# Tuning an antibody Fv against a Meloidogyne MSP domain-containing protein

Target sequence: MAVQVDPPSVQLPAGGGNVALKLVNAGLEQRFAYKLRSSNNEHYRVNPVFGFVEPNSSATISVDRLPGPPKTDDRLEICFTTVPPDAADARSLFPPGSSGDFKLDVPVAAT

Starting Fv, VH and VL: VH: EVQLVESGGGLVQPGGSLRLSCAASGFTFSEYIIHWVRQAPGKGLEWVAATDSGFGTTTYADSVKGRFTISADTSKNTAYLQMNSLRAEDTAVYYCARTDYPDPFGFDYWGQGTLVTVSS VL: DIQMTQSPSSLSASVGDRVTITCRASQSIGSYLAWYQQKPGKAPKLLIYSASSLQSGVPSRFSGSRSGTDFTLTISSLQPEDFATYYCQQYYSGTTFGQGTKVEIK

Computed backbone of the complex, before any changes:
Amino acid sequence: MAVQVDPPSVQLPAGGGNVALKLVNAGLEQRFAYKLRSSNNEHYRVNPVFGFVEPNSSATISVDRLPGPPKTDDRLEICFTTVPPDAADARSLFPPGSSGDFKLDVPVAAT
Amino acid sequence: EVQLVESGGGLVQPGGSLRLSCAASGFTFSEYIIHWVRQAPGKGLEWVAATDSGFGTTTYADSVKGRFTISADTSKNTAYLQMNSLRAEDTAVYYCARTDYPDPFGFDYWGQGTLVTVSS
Amino acid sequence: DIQMTQSPSSLSASVGDRVTITCRASQSIGSYLAWYQQKPGKAPKLLIYSASSLQSGVPSRFSGSRSGTDFTLTISSLQPEDFATYYCQQYYSGTTFGQGTKVEIK
């Protein structure tokens, strides 16, 4: 039932670029909410940072790299929590200090 | 209740040093980005530095690189700004503020500020 | 660095007026822009994030908009408590603030 991320890792030019991450929920019943964090907020911009992945569906997250020095040990952390079917606000499901029920790390390199 | 409380401001001579503290309560420090923003008397806001203690990263404004060091003690929920080689133009009220994860772009909570005066 | 040119630097207005304040970014910043209100002797207060999203607890008379690299804060009907200095902030690349707009009573 876990959510999977595609691609499982990100490569971008250090001078800038963009990639889309797809969060795939192949489960038939459970919605997930997600919250995204970046280890390098100076050089990456991610949108959206909160959202839902519906059962048997996917969600897309845009990752922009701003120009900066090459770095190969960054990551995105994506936290997930299970949600009621009628929840409308993903941000409210991650109270301060919450990291949800499970997480995925997406390695990120810029060369 | 989310609170940020700055301390450590005061009068210091040019070339001197001060360490500011930003004590946080009501949230887990390592899950947010803490910023220092300063405001010279009668002037606008200037971003100074940030720390993401959860990922161990720091960034600085060009005007303070090499002179200021931001750090954090997550066991005390406290960020610090070590200010060295102070100059008259560093005179300001220093605020700490936080960015709401995963919305790191708005500073949703600010402290009340601590005054640093650099004067002979 | 991305420069934020905020205008006007000050304005005088009466209670009930519609007030607009603009910021222009020196390059594209997408919607990575926030607006703050600051009263004398107080810390800034977040009003708008992501160019147009209203922060929780902020009155609905405040709104933000974007057209390209031009960003606007609007107060639809100015109230006595709205006399303050307003700042824009970009956070696309680094973090920079506009110079501020002081809104004074006429």

The target is an MSP domain-containing protein from Meloidogyne. The site of interest spans strand residues including K35 to S38, R45, V46, F50 and D64, loop residues such as N41, E42, V49, L66 and G97, and R91 in a helix. Numbering runs sequentially along each chain and follows no antibody scheme.

All structures and outcomes here are computed, so experiments might show different effects on binding. Each step is compared with the reference, the best design so far. The first reference is the starting Fv, which has no reliably modelled position on the target.

## Step 1: VL Y92->F

What does VL Y92->F do to recognition of the target?

Prediction: Recognition suffers. The change removes a hydroxyl from CDR-L3 and keeps the aromatic ring. Neither version docks convincingly, so contacts cannot explain the decline. Y92 stays.

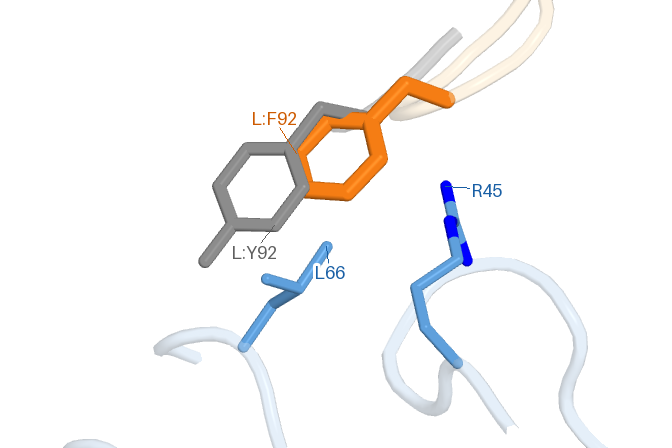
VL Y92->F with target R45 and L66, showing the old side chain in gray, the new one in orange and target residues in blue. Here and below, any dashes link polar atoms that lie close in one sampled model; only those that persist from model to model count as bonds in the text.

## Step 2: VH D52->N

Is the VH D52->N variant better, worse or a tie?

Prediction: Worse. A negatively charged carboxylate in CDR-H2 becomes a neutral amide of similar shape. Placement is uncertain before and after, so no particular interaction can be blamed. D52 stays.

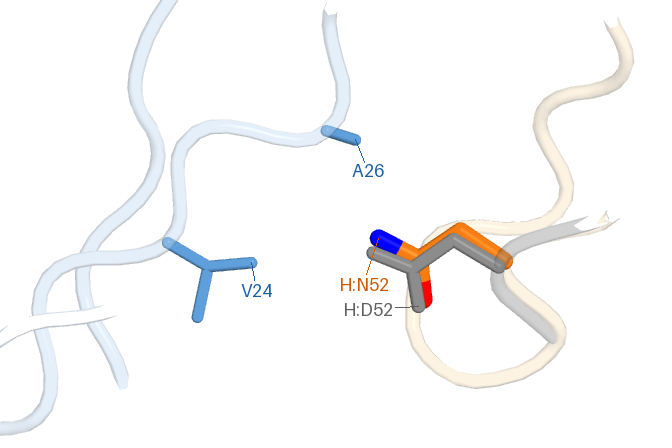
VH D52->N with target V24 and A26, the old binder laid onto the new pose.

## Step 3: VH D100->S

How does VH D100->S stack up against the reference on binding?

Prediction: Behind it. Serine shortens this CDR-H3 side chain and removes its charge, but the Fv still finds no dependable pose. Simply losing the acid appears not to help, and the reference is unchanged.

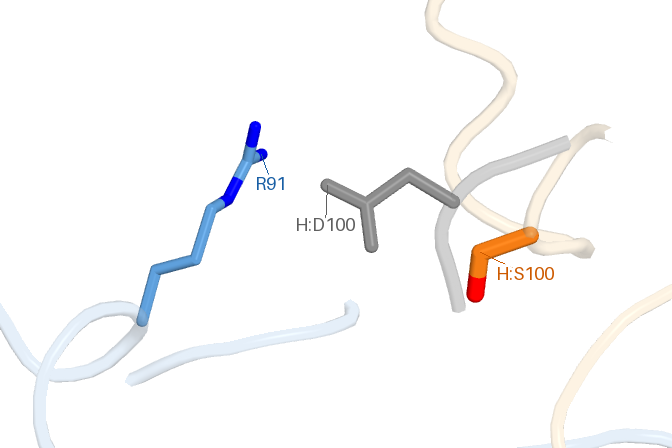
VH D100->S with target R91.

## Step 4: VH T57->A + VH D100->L + VL S93->F

How is recognition affected by VH T57->A + VH D100->L + VL S93->F?

Prediction: Recognition improves. Three polar side chains become nonpolar, and a credible complex emerges. VL F93 in CDR-L3 rests against target L66 and P67, a natural surface for an aromatic ring. VH A57 in CDR-H2 only grazes target S39, and VH L100 in CDR-H3 just reaches target R91.

Added hydrophobic surface may help the Fv settle, but the changes arrive together and none can claim the credit. All three enter the reference.

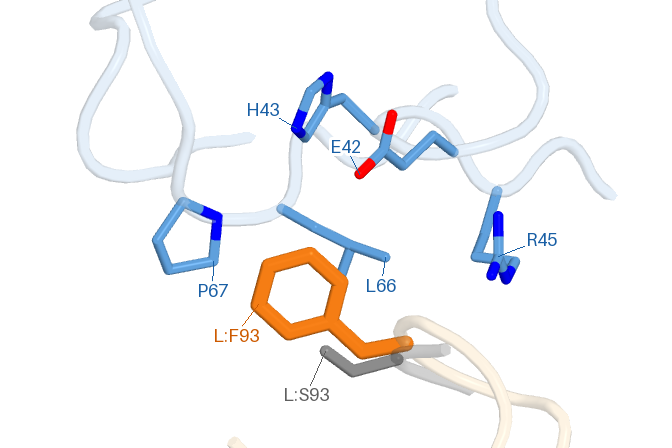
VL S93->F with target E42, H43, R45, L66 and P67.

## Step 5: VH T59->A

Which label fits VH T59->A: better, worse or tie?

Prediction: Worse, by a wide margin. VH T59 in CDR-H2 lies against target E42. Alanine lacks both its hydroxyl and its branching methyl, and the complex loses its defined pose. Threonine may support this part of the interface or the shape of its own loop. It is retained.

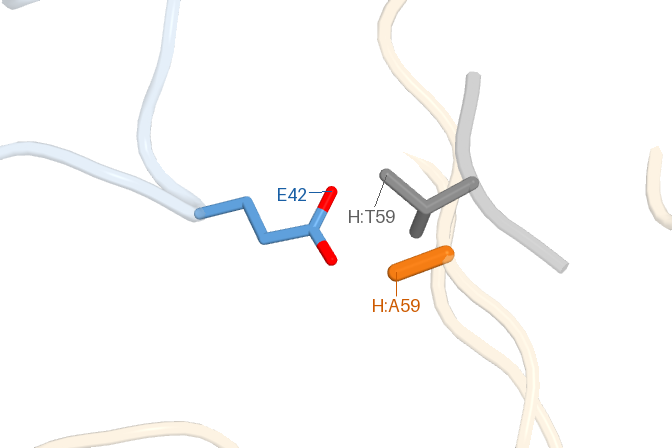
VH T59->A with target E42.

## Step 6: VH A57->W + VH F105->I + VL Y92->G

Where does VH A57->W + VH F105->I + VL Y92->G stand relative to the reference?

Prediction: Far behind it. In the reference, VH A57 brushes target S39, and VH F105 in CDR-H3 leans on target R91. VL Y92 lies against target R45 and L66 and makes a backbone hydrogen bond to R45. The variant cannot be placed reliably.

Aromatic rings suit the flat end of arginine, so removing them could be costly, while tryptophan could crowd position 57. These possibilities cannot be separated, and all three changes are dropped.

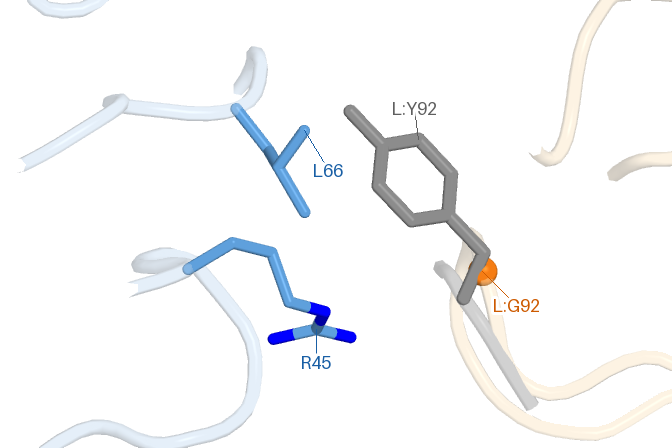
VL Y92->G with target R45 and L66, the variant laid onto the earlier design's pose.

## Step 7: VH Y101->Q

What happens to recognition with VH Y101->Q?

Prediction: Recognition improves greatly. In CDR-H3, tyrosine presses against target R37, S38 and N41. The slimmer glutamine keeps contact with S38 and hydrogen-bonds to its backbone.

The surroundings shift too. VH L100 meets target F50, VH P104 replaces VH D103 against target V49, and VH E31 trades simple contact with target G97 for a hydrogen bond to its backbone. VH D52 loses its salt bridge to target R37. Removing the ring plausibly lets the loop seat better in this polar spot. Q101 is carried forward.

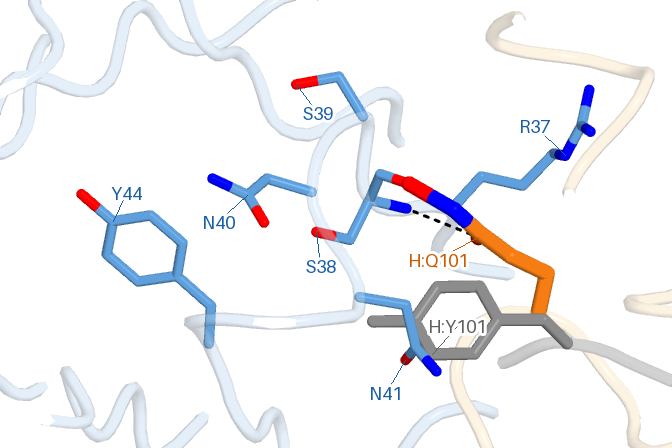
VH Y101->Q with target R37, S38, S39, N40, N41 and Y44.

## Step 8: VH D103->G

Does VH D103->G count as better, worse or a tie?

Prediction: Worse. This CDR-H3 aspartate only skims target N41, and glycine comes lightly against target V46 and V49. The larger differences are next door: VH P104 leaves target V49, and VH F105 moves from target R91 to V49.

Glycine's flexibility may unsettle the loop, suggesting that a residue with little direct contact can still position its neighbours. D103 stays.

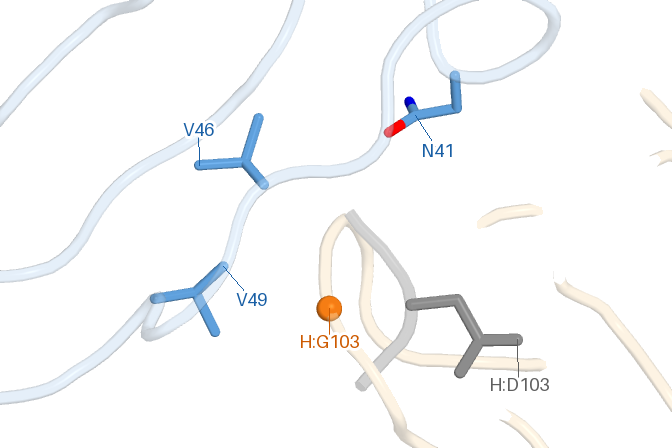
VH D103->G with target N41, V46 and V49.

## Step 9: VH F55->W

How does VH F55->W compare with the reference on binding?

Prediction: Behind it. VH F55 in CDR-H2 covers target R37, S38, S39, R75 and E77. Tryptophan covers the same residues and adds a hydrogen bond to the S38 backbone.

The contacts therefore do not explain the loss, although the larger ring may fit less comfortably. F55 is kept.

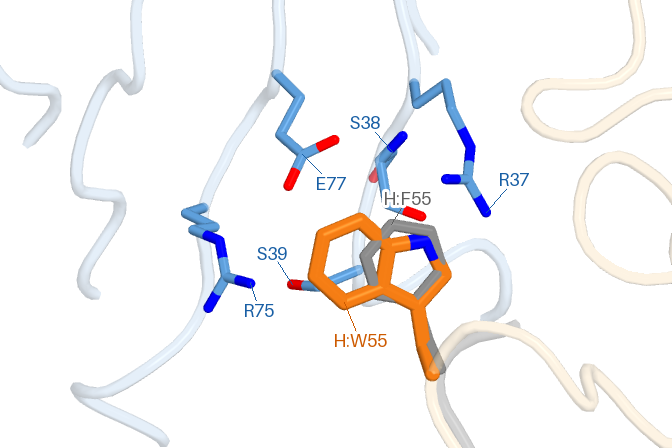
VH F55->W with target R37, S38, S39, R75 and E77.

## Step 10: VH Q101->S

How does VH Q101->S affect recognition of the target?

Prediction: Recognition improves. Glutamine's contacts with target S38 give way to a hydrogen bond with target N41 and another from the binder's backbone to target R37. VL Y92 gains contact with target D64, while VH T28 lets go of target G97 and VH I33 leaves target N41.

A short polar side chain seems to let CDR-H3 approach closely enough for its backbone to participate. S101 joins the reference.

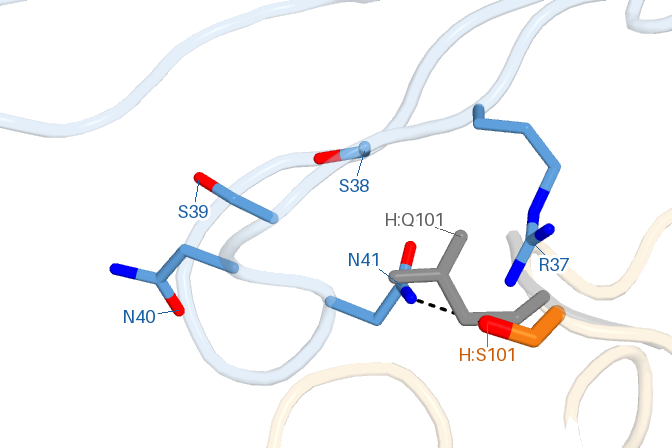
VH Q101->S with target R37, S38, S39, N40 and N41.

## Step 11: VL Y91->F

Better, worse or tie: which describes VL Y91->F?

Prediction: Much worse. This CDR-L3 residue hydrogen-bonds to target R45 through its backbone, with either side chain. Elsewhere, VL Y92 loses target D64, VH I33 meets target N41 and VH P102 meets target L36.

The residue's own contacts cannot account for so large a drop. Its hydroxyl may help organise the binding loops from within the Fv. Y91 remains.

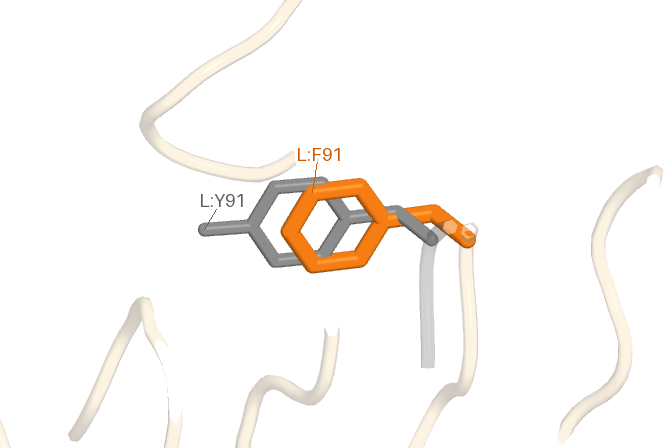
A close-up of VL Y91->F, with no target residue near enough to be drawn.

## Step 12: VH F55->Y

How does VH F55->Y measure up to the reference?

Prediction: Roughly level. In the current reference, phenylalanine sits against target R37, S38 and S39. Tyrosine preserves this arrangement and also reaches target E77, with which it forms a hydrogen bond.

That bond may merely repay the cost of taking water away from the polar groups. As with tryptophan, extra hydrogen bonding brings no predicted gain here. F55 stays.

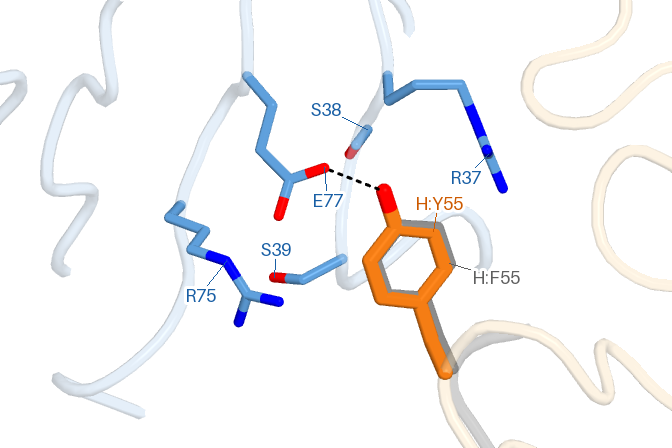
VH F55->Y with target R37, S38, S39, R75 and E77.

## Step 13: VH F55->W + VH P102->N + VL F93->G

What is the effect of VH F55->W + VH P102->N + VL F93->G on recognition?

Prediction: Recognition suffers badly. Beforehand, VH F55 covers target R37 to S39, VH P102 in CDR-H3 nestles against target R37, V46 and V49, and VL F93 touches target L66. Afterwards there is no trustworthy pose.

Asparagine gives up proline's rigidity and puts a polar group where valines were the neighbours, which could hurt. However, W55 is already unfavourable alone in step 9, and this step isolates nothing. The reference stands.

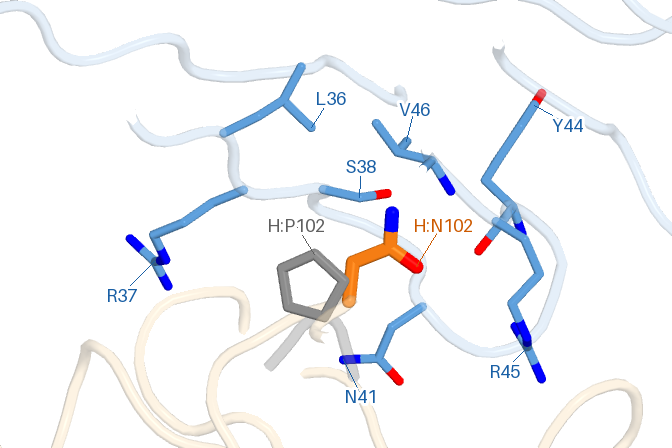
VH P102->N with target L36, R37, S38, N41, Y44, R45 and V46.

## Step 14: VL F93->G

Should VL F93->G be tagged better, worse or tie?

Prediction: Tie. The ring's contact with target L66 is reduced to glancing contact with L66 and R45, and VL Y92 loses target D64.

The ring thus appears dispensable in this reference, whatever its role in step 4. This also points to the VH changes, or the combination, as the source of the drop in step 13. F93 is retained.

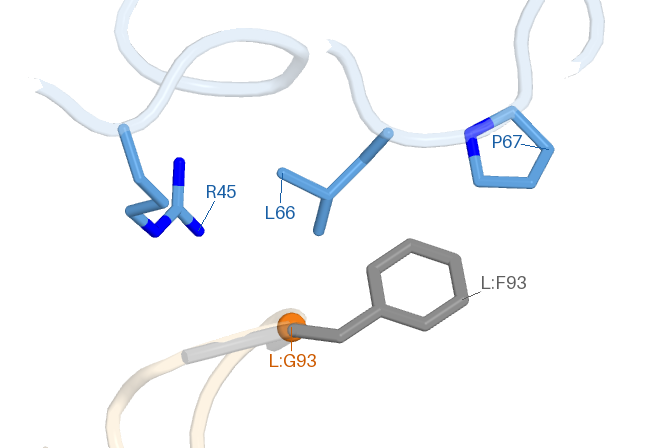
VL F93->G with target R45, L66 and P67.

## Step 15: VH S101->T

How does VH S101->T fare against the reference on binding?

Prediction: Far behind it. Threonine touches target N41 but loses serine's hydrogen bonds to N41 and R37. VH Y32 also loses its hydrogen bond to target R91, and VL Y92 leaves target D64. New contacts of VH I33, F55 and P102 with target N41, R75 and L36, respectively, do not compensate.

Since the longer glutamine is accommodated, size alone is an unlikely explanation. A branch next to the backbone may disturb the loop's close approach. S101 stays.

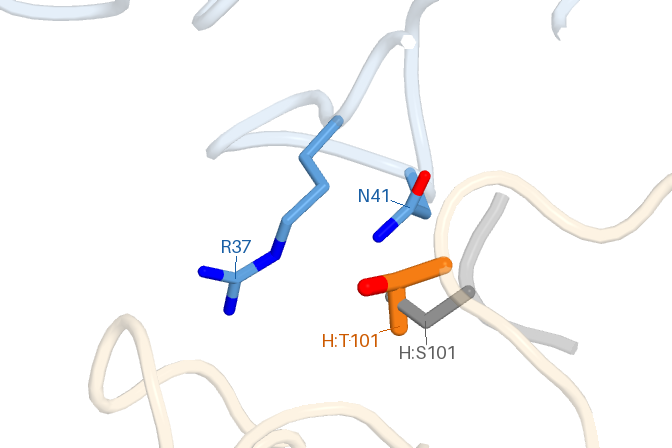
VH S101->T with target R37 and N41.

## The resulting design

The best design is the one from step 10, which differs from the start by VH T57->A + VH D100->L + VH Y101->S + VL S93->F. Its interface is modelled with confidence, and it is predicted to bind far better than the starting Fv.

Final Fv: VH: EVQLVESGGGLVQPGGSLRLSCAASGFTFSEYIIHWVRQAPGKGLEWVAATDSGFGATTYADSVKGRFTISADTSKNTAYLQMNSLRAEDTAVYYCARTLSPDPFGFDYWGQGTLVTVSS VL: DIQMTQSPSSLSASVGDRVTITCRASQSIGSYLAWYQQKPGKAPKLLIYSASSLQSGVPSRFSGSRSGTDFTLTISSLQPEDFATYYCQQYYFGTTFGQGTKVEIK

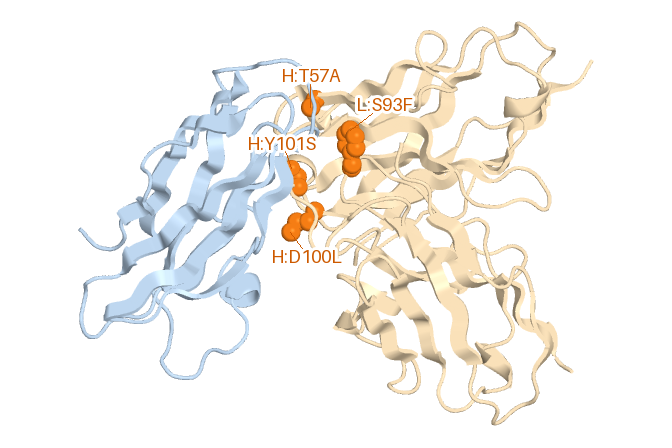
The whole final complex, with the target in pale blue, the binder in pale orange and side chains that differ from the start as orange spheres.

## What this target wants from a binder

At the polar patch from target R37 to N41, the predictions favor a small, unbranched hydrogen-bonding residue at VH 101, with serine the best of those tried. VH D52 also bonds to target N41, and the VH S30 backbone to target R37. Phenylalanine or tyrosine suits VH 55, and threonine suits VH 59 beside target E42.

Target V46, V49 and F50 are met by nonpolar CDR-H3 residues: VH L100, P102, P104 and F105. VH D103 appears to hold this arrangement in place. Nearby, VH Y32 and F105 engage target R91, and VH E31 forms a salt bridge with target K35.

Around target R45, the models favor tyrosines. VL Y91 and Y92 bond to it through their backbones, VL Y32 lies against it, and VL Y92 also hydrogen-bonds to target D64. VL 93 is more forgiving, accepting phenylalanine or glycine.

The predictions argue against tyrosine or threonine at VH 101, tryptophan at VH 55, alanine at VH 59, glycine at VH 103 and removal of the VL Y91 hydroxyl. Overall, they favor a well-seated CDR-H3 over extra bulk or additional hydrogen bonds at VH 55.